The target is the UPF0223 protein B1NLA3E_05775 from Bacillales, or possibly one domain of it: MEYQYPIEIDWSTNEIVDVIKFFECVEKGYEKGIDREELMKAYRRFKEIVPGKAQEKKICAEFEETSGFSPYLTVKAGKESNGLKIIKMKKR

The starting design is an 86-residue minibinder: SLSRQLAAALRFAAERFLRSEDPEERRRVVDLGRDVISHMDSEEDEERVREILEGMTPDERRQFLRAFRPFFPRRFHRLFRAALAQ

Folding the sequences together gives this model.
């Protein structure tokens, strides 16, 4: 993977790390699958850092543009799974 | 291990520093880089920093090290000497 993660200059190191962890969960979802609990925990932390809906859409769109992976669809799959332990995403 | 995430953060700070012409932005990313580097102390962190330097031109390495070398622990200095020798 040779793309960069979307990072805001105003974030602390810990916040940057936690945002990257969320995007890594999205990557795993498209690769081997991601543990649902792990994904949702990372997403909740991401939302604490990026609580505004407009900013969340912007950052996630930037990630999808460069990576081809959708944070939105991945989180949606995590929210809608009924007891699935692993979330596995399909590429288009 | 947090090395992958710390390296990504440092790569961001370095790239922004090298490309920016705004003194205020340059100062802010140096501060970010200092904070990120303060969390780096493992052999894995050292390897990741080596990879970052290897992706730079000689001019970029000099600029990066001039700005960021003072924040690194002494154990990184061997790596920096090797990177500058290219």
């Amino acid at each position: 993977m040779e793309y960069q993660y979307p990072i805001e200059i105003d974030w602390s190191t810990n916040e940057i790390v936690d945002v990257i962890k969320f995007f890594e969960c999205v990557e795993k979802g498209y690769e081997k699958g991601i543990d649902r609990e792990e994904l949702m925990k990372a997403y909740r932390r991401f939302k604490e850092i990026v609580p505004g809906k407009a900013q969340e859409k912007k950052i996630c769109a930037e990630f999808e543009e460069t990576s081809g992976f959708s944070p939105y669809l991945t989180v949606k799959a995590g929210k809608e799974s009924n007891g699935l332990k692993i979330i596995k995403m399909k590429k288009r | 291990s947090l090395s992958r995430q710390l390296a990504a953060a440092l790569r961001f700070a370095a790239e922004r520093f090298l490309r920016s012409e705004d003194p205020e932005e340059r100062r802010r990313v140096v501060d970010l880089g200092r904070d990120v580097i303060s969390h780096m102390d493992s052999e894995e962190d050292e390897e990741r920093v080596r990879e970052i330097l290897e992706g730079m031109t000689p001019d970029e390495r000099r600029q990066f090290l001039r700005a960021f070398r003072p924040f690194f622990p002494r154990r990184f200095h061997r790596l920096f000497r090797a990177a500058l020798a290219q």

The target site combines a loop bearing Gln4, Tyr5, Ile7 and Ile9 with a helix bearing Thr13, the nonpolar Ile16, Val17 and Ile20, and the charged Lys21 and Glu24. The binder meets it with Arg4, Gln5, Phe12 and Glu15 of helix 1, and Arg28, Val29, Leu32, Asp35, Val36 and His39 of helix 2.

Every structure and binding outcome here comes from computation rather than measurement. Each candidate makes substitutions in the baseline, the best binder design so far.

## Candidate 1: L32Y

Does L32Y retain, exceed or fall short of the baseline's predicted binding?

Prediction: It falls far short. Binder Leu32, in helix 2, rests against target Ile16, whereas the tyrosine variant has no reliable bound arrangement. A larger ring with a polar tip probably fits this nonpolar spot poorly.

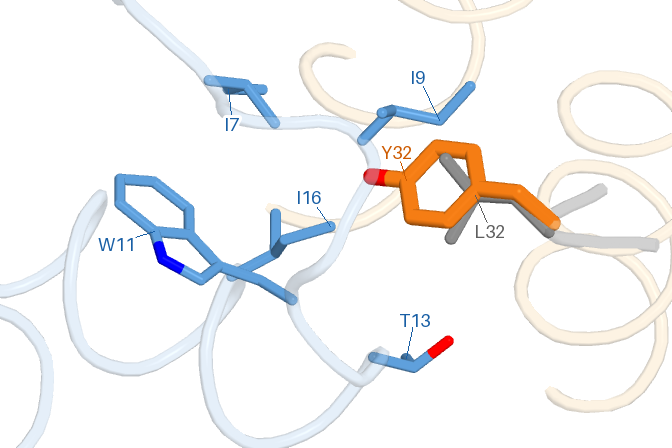
L32Y is shown with the old side chain in gray, the new one in orange, and target residues, including Ile9, Trp11 and Ile16, in blue. Here and below, any dashes link polar atoms that lie close in one sampled model; the text counts only contacts that most of the models share.

## Candidate 2: F12M

Does F12M lose modelled affinity for the target?

Prediction: Yes, a great deal. In helix 1, binder Phe12 lies against target Ile7. Methionine keeps that contact and adds target Gln4. Binder Arg16 and Leu32 also gain loop contacts, while binder Arg4 loses its hydrogen bond to target Tyr5. The contacts hardly explain so large a loss, though the rigid ring may matter.

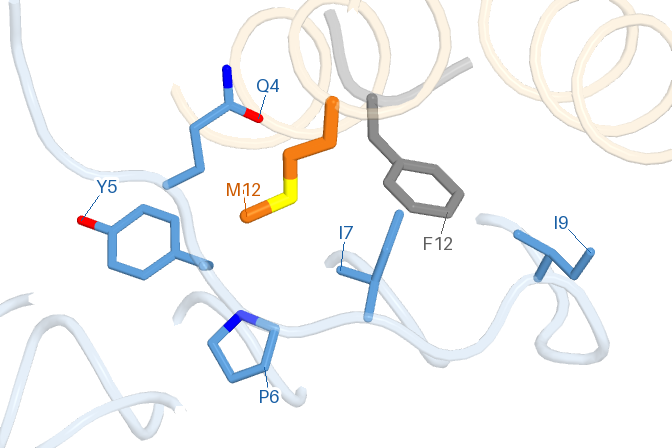
F12M is shown with target Gln4, Tyr5, Ile7 and Ile9.

## Candidate 3: Q5F/L32W

If Q5F/L32W were adopted, would it be worth keeping?

Prediction: No, expected binding declines sharply. Binder Gln5 lies across target Val17, Ile20, Lys21 and Glu24, hydrogen bonding to the last, and binder Leu32 meets target Ile16. With both replaced by rings, the binder cannot be placed with confidence. Crowding is plausible, but neither substitution can be singled out.

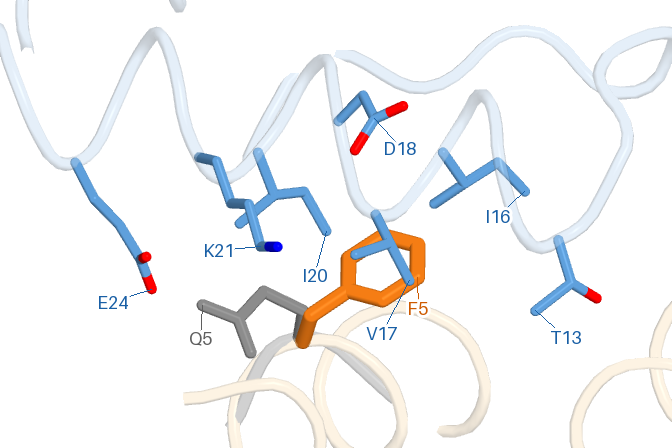
Q5F is laid onto the baseline's pose beside target Val17, Ile20, Lys21 and Glu24.

## Candidate 4: A9M

Assume A9M is introduced. Is binding predicted to drop?

Prediction: Yes, steeply. Binder Ala9, in helix 1, only grazes target Ile7, Ile16 and Ile20, and methionine leaves the complex without a dependable model. Its nonpolar chemistry suits those neighbours, so the likely problem is room: light contact need not mean an empty pocket.

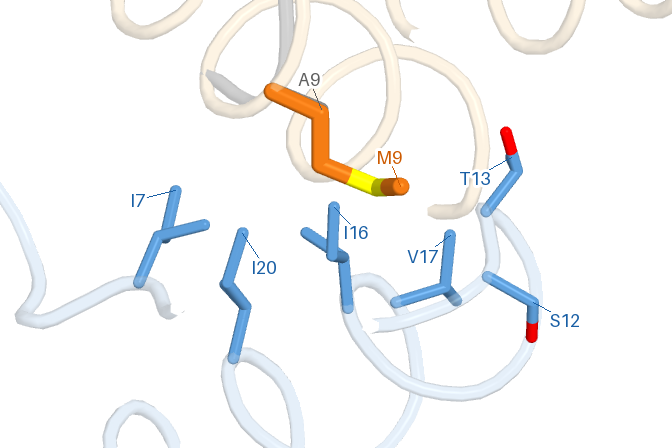
A9M is laid onto the baseline's pose beside target Ile7, Ile16 and Ile20.

## Candidate 5: A8K

In which direction does A8K push computed binding?

Prediction: Nowhere much. Binder Ala8, in helix 1, brushes target Tyr5, Ile7 and Ile20. Lysine reaches further into the target, contacting Tyr5 and Ile20, hydrogen bonding to Tyr5 and forming a salt bridge with Glu24. However, binder Arg4 loses its own hydrogen bond to target Tyr5 and comes near the like charge of target Lys28. These effects may cancel, and A8K is not kept.

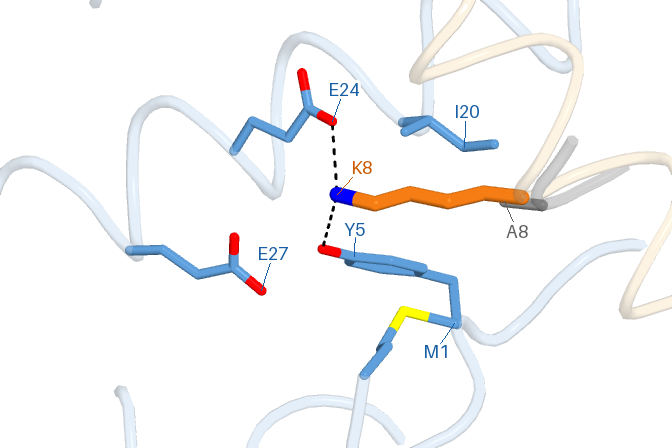
A8K is shown with target Tyr5, Ile20 and Glu24.

## Candidate 6: R11L/L32D

Does R11L/L32D match, beat or trail the baseline's predicted binding?

Prediction: It trails by a wide margin, with no trustworthy placement on the target. Binder Arg11, in helix 1, only skims target Gln4, while binder Leu32 covers target Ile16. Putting a charge against that isoleucine seems the likelier cost, although the substitutions are not tested separately.

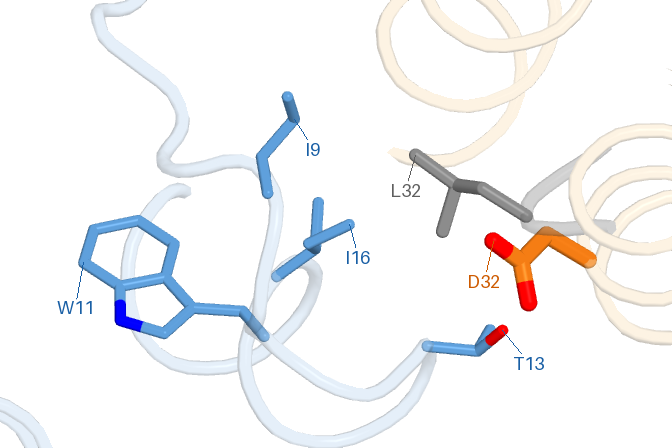
L32D is shown with target Ile9, Trp11, Thr13 and Ile16.

## Candidate 7: L2V

Does L2V lose predicted affinity?

Prediction: No, it is roughly preserved. Binder Leu2, in the loop before helix 1, sits at the fringe of target Val17 and Lys21. Valine settles more firmly against Val17, but this edge contact apparently adds little, and the baseline stays.

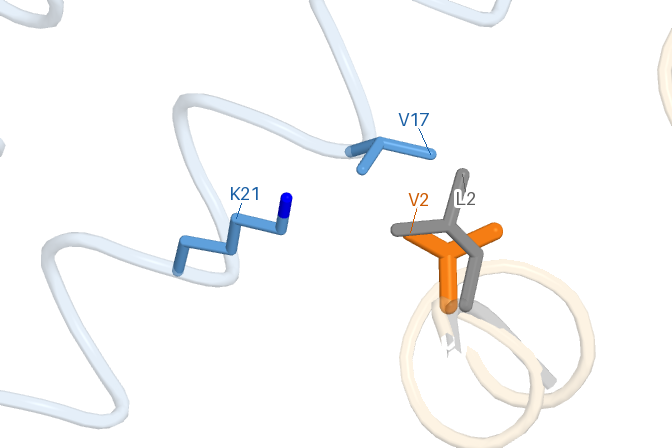
L2V is shown with target Val17 and Lys21.

## Candidate 8: Q5W/F12Y

Would Q5W/F12Y be worth keeping for binding purposes?

Prediction: No, modelled binding declines greatly. Tryptophan replaces binder Gln5 against the target helix, and tyrosine adds a hydroxyl where binder Phe12 meets target Ile7. No convincing complex emerges. The added bulk, the added polarity or both could be responsible.

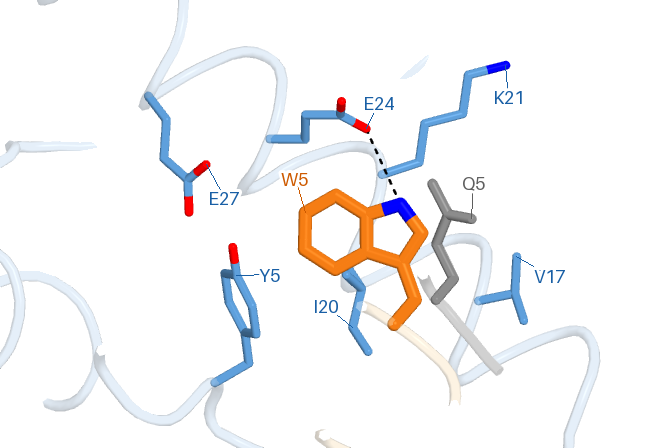
Q5W is shown with target Val17, Ile20, Lys21 and Glu24.

## Candidate 9: L6R/A9V

Assume L6R/A9V is introduced. Is binding predicted to drop?

Prediction: Yes, heavily. In helix 1, binder Leu6 lightly touches target Thr13 and Val17, and binder Ala9 faces the target's isoleucines. The variant's position is too uncertain to show new contacts. Branched valine may crowd position 9, or arginine's charge may be unwelcome at position 6.

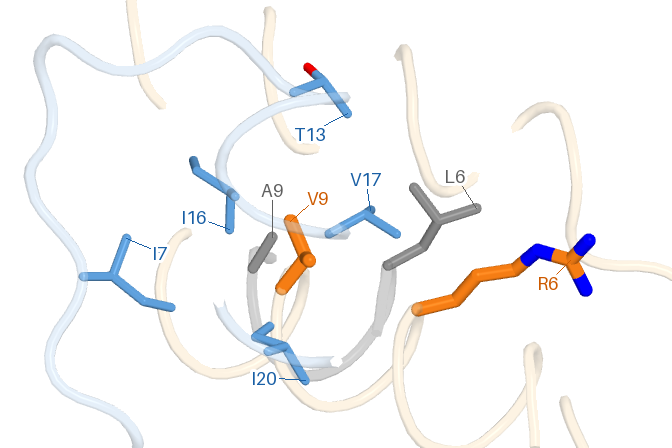
L6R/A9V is shown with target Ile7, Thr13, Ile16, Val17 and Ile20.

## Candidate 10: Q5E

In which direction does Q5E push predicted binding?

Prediction: Upward. Binder Glu5 keeps glutamine's shape and its packing against target Val17, Ile20 and Glu24. Yet it gives up the contact with target Lys21 and the hydrogen bond to Glu24, whose negative charge now lies near its own. These contacts do not explain the gain. Q5E is carried forward into the baseline.

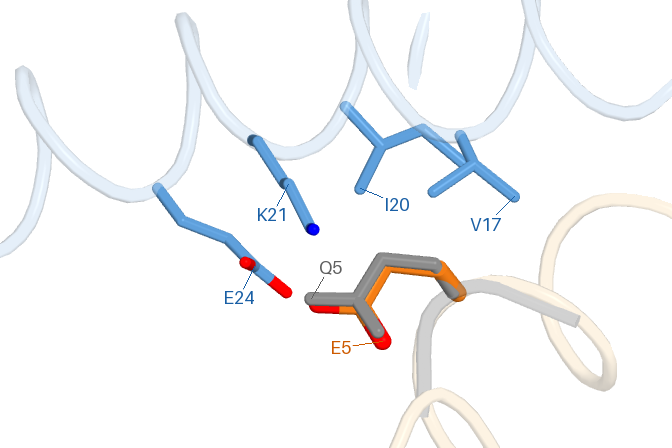
Q5E is shown with target Val17, Ile20, Lys21 and Glu24.

## Candidate 11: A8I/H39Q

Does A8I/H39Q retain, exceed or fall short of this baseline's predicted binding?

Prediction: It exceeds it. Binder Ala8 now rests on target Tyr5, and isoleucine extends that contact to target Ile20. In helix 2, binder His39 leans on target Thr13, whereas glutamine only grazes Thr13 and Asn14. Binder Arg4 loses packing with target Glu24 and a salt bridge to target Glu27, and binder Val36 loses its backbone hydrogen bond to target Thr13. Fuller nonpolar packing at position 8 is a plausible benefit, but neither substitution is isolated. Both join Q5E in the baseline.

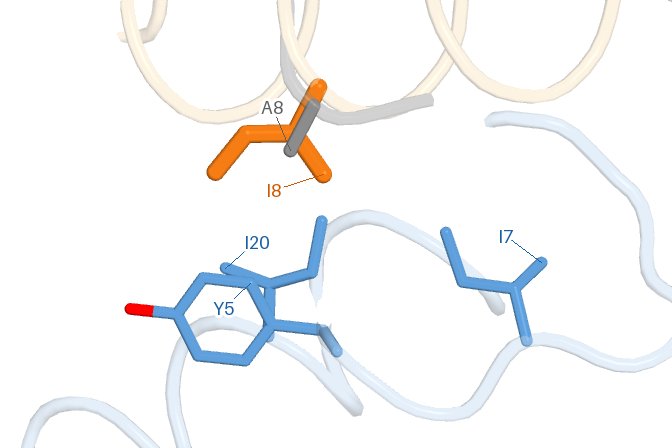
A8I is shown with target Tyr5, Ile7 and Ile20.

## Candidate 12: L6Q

Does L6Q lose computed affinity?

Prediction: Yes, affinity is expected to fall. Binder Leu6 skims target Thr13 and Val17, while glutamine skims only Val17. Despite gains elsewhere, packing is lost between binder Arg4 and target Tyr5, and between binder Val36 and target Thr13. Leucine may help seat the two helices, which would also fit L6R/A9V.

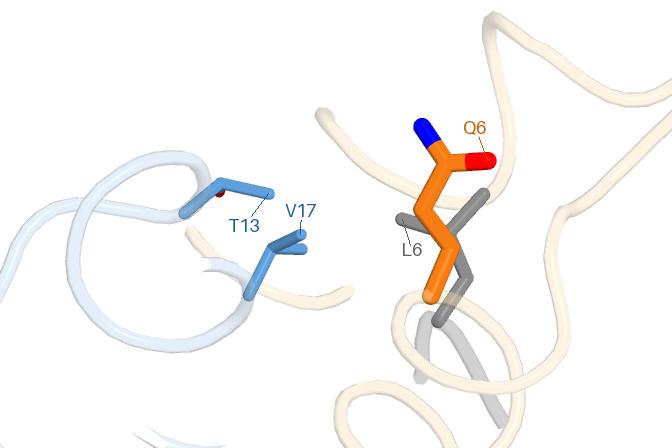
L6Q is shown with target Thr13 and Val17.

## Candidate 13: E5D

If E5D were adopted, would it be worth keeping?

Prediction: No, computed binding declines. Like binder Glu5, aspartate contacts target Val17 and Ile20, but it no longer packs against target Glu24 while remaining near its charge. Other contacts appear, though binder Arg4 loses its packing with target Tyr5. Since the charge is unchanged, side-chain length seems to matter.

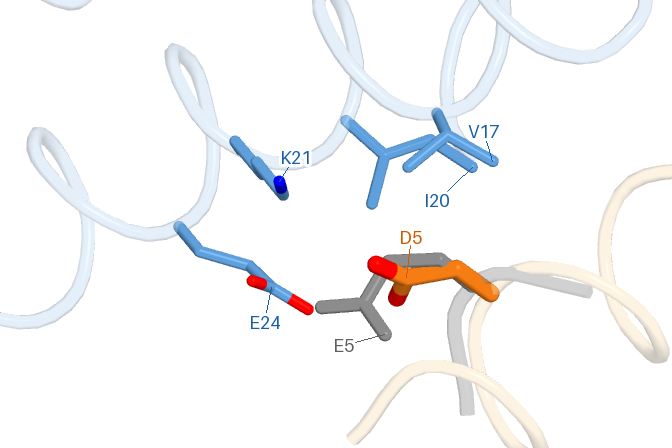
E5D is shown with target Val17, Ile20, Lys21 and Glu24.

## Candidate 14: E15F

Assume E15F is introduced. Is binding predicted to drop?

Prediction: No, it stays about level. Binder Glu15, in helix 1, scarcely reaches target Gln4, and phenylalanine finds no lasting partner on the target. The position appears peripheral, and E15F is not kept.

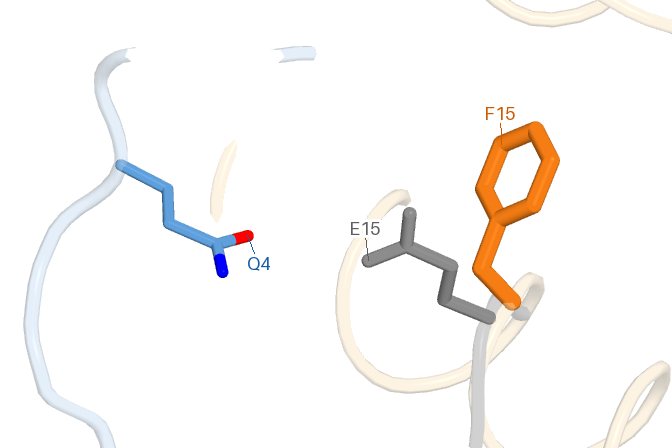
E15F is shown with target Gln4.

## Candidate 15: E5L

In which direction does E5L push modelled binding?

Prediction: Far downward. Leucine keeps binder Glu5's contacts with target Val17 and Ile20 and trades target Glu24 for Lys21, removing the like-charge pairing. Helix 2 gains hydrogen bonds to target Thr13, but binder Arg4 loses both its hydrogen bond and its packing with target Tyr5. That loss may contribute, and position 5 seems to need a polar tip.

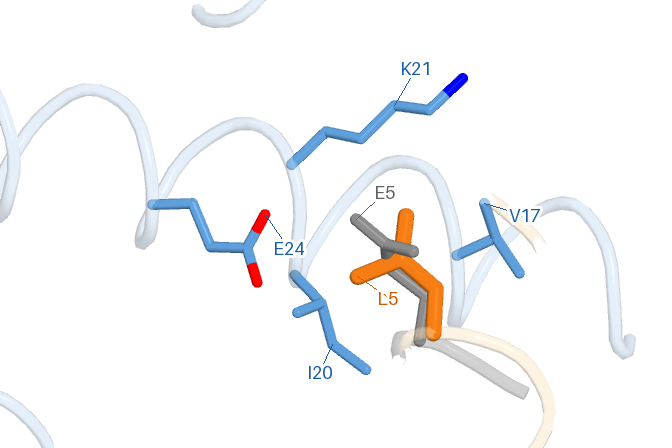
E5L is shown with target Val17, Ile20, Lys21 and Glu24.

## Candidate 16: E46Q

Does E46Q match, beat or trail the baseline's predicted binding?

Prediction: It roughly matches it. Binder Glu46 lies in helix 3, where neither it nor glutamine consistently touches the target. Its charge seems unimportant to the interface, and the baseline stays.

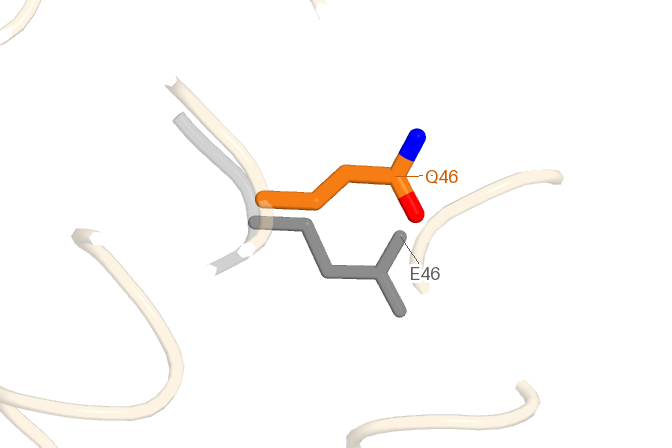
E46Q is shown with no target residue close enough to draw.

## Candidate 17: E5K/A9I

Does E5K/A9I lose predicted affinity?

Prediction: Yes, by a large amount. Lysine keeps binder Glu5's packing, adds target Lys21 and forms a salt bridge with target Glu24. Binder Ile9 presses on target Ile16 and Ile20, where alanine only brushes Ile16, and binder Val36 loses its contact with target Thr13. Isoleucine may wedge the surfaces apart, or lysine may be unsuitable despite its salt bridge. The pair cannot separate these explanations.

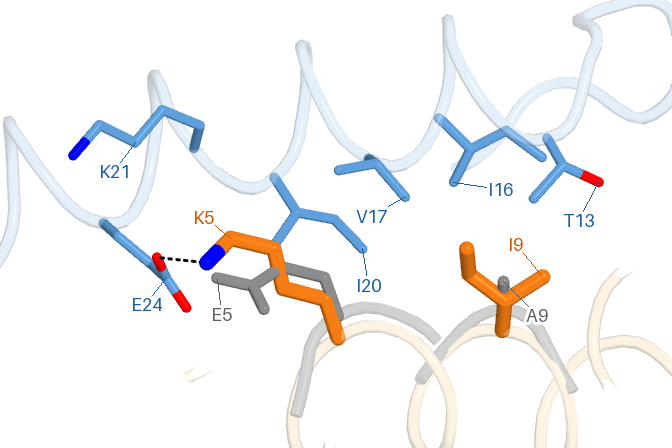
E5K/A9I is shown with target Ile16, Val17, Ile20, Lys21 and Glu24.

## What the target wants

The best design carries Q5E/A8I/H39Q and is predicted to bind far better than the start, with a confidently modelled interface: SLSRELAIALRFAAERFLRSEDPEERRRVVDLGRDVISQMDSEEDEERVREILEGMTPDERRQFLRAFRPFFPRRFHRLFRAALAQ

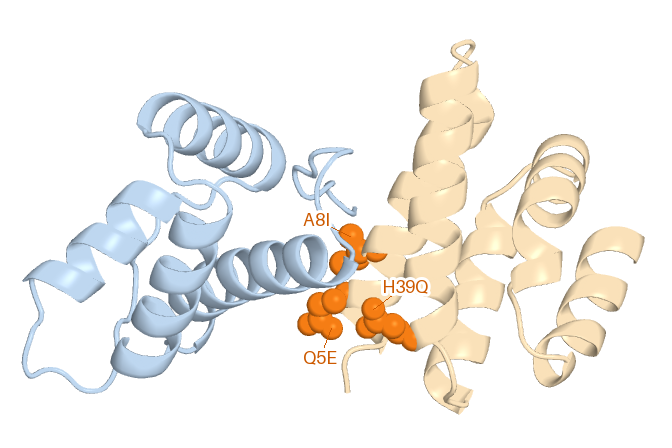
The whole final complex shows the target in pale blue, the binder in pale orange and the Q5E/A8I/H39Q side chains as orange spheres.

The predictions favor two binder helices covering the target's nonpolar patch, with polar contacts at its edges. In helix 1, binder Arg4 hydrogen bonds to target Tyr5 and pairs with target Glu24. At binder position 5, across target Val17, Ile20 and Glu24, they favor glutamate over glutamine, the shorter aspartate and especially leucine. They also favor nonpolar binder Ile8 against target Tyr5 and Ile20, tested only alongside H39Q, and aromatic binder Phe12 against target Ile7 and Ile9.

In helix 2, the predictions favor the moderately sized, nonpolar binder Leu32 on target Ile16. Binder Glu25, Arg28 and Val29 pack around target Ile9, while binder Asp35 hydrogen bonds to target Thr13 and binder Val36 rests against it, although alternatives at these positions are untested.

The predictions favor keeping binder Ala9 small and binder Leu6 nonpolar, and avoiding rings at positions 5 and 32 or a charge at 32, with some of that evidence coming from paired substitutions. The changes tried at binder positions 2, 15 and 46 make little difference. Extra contacts alone are a poor guide: neither candidate that adds a salt bridge to target Glu24 improves predicted binding.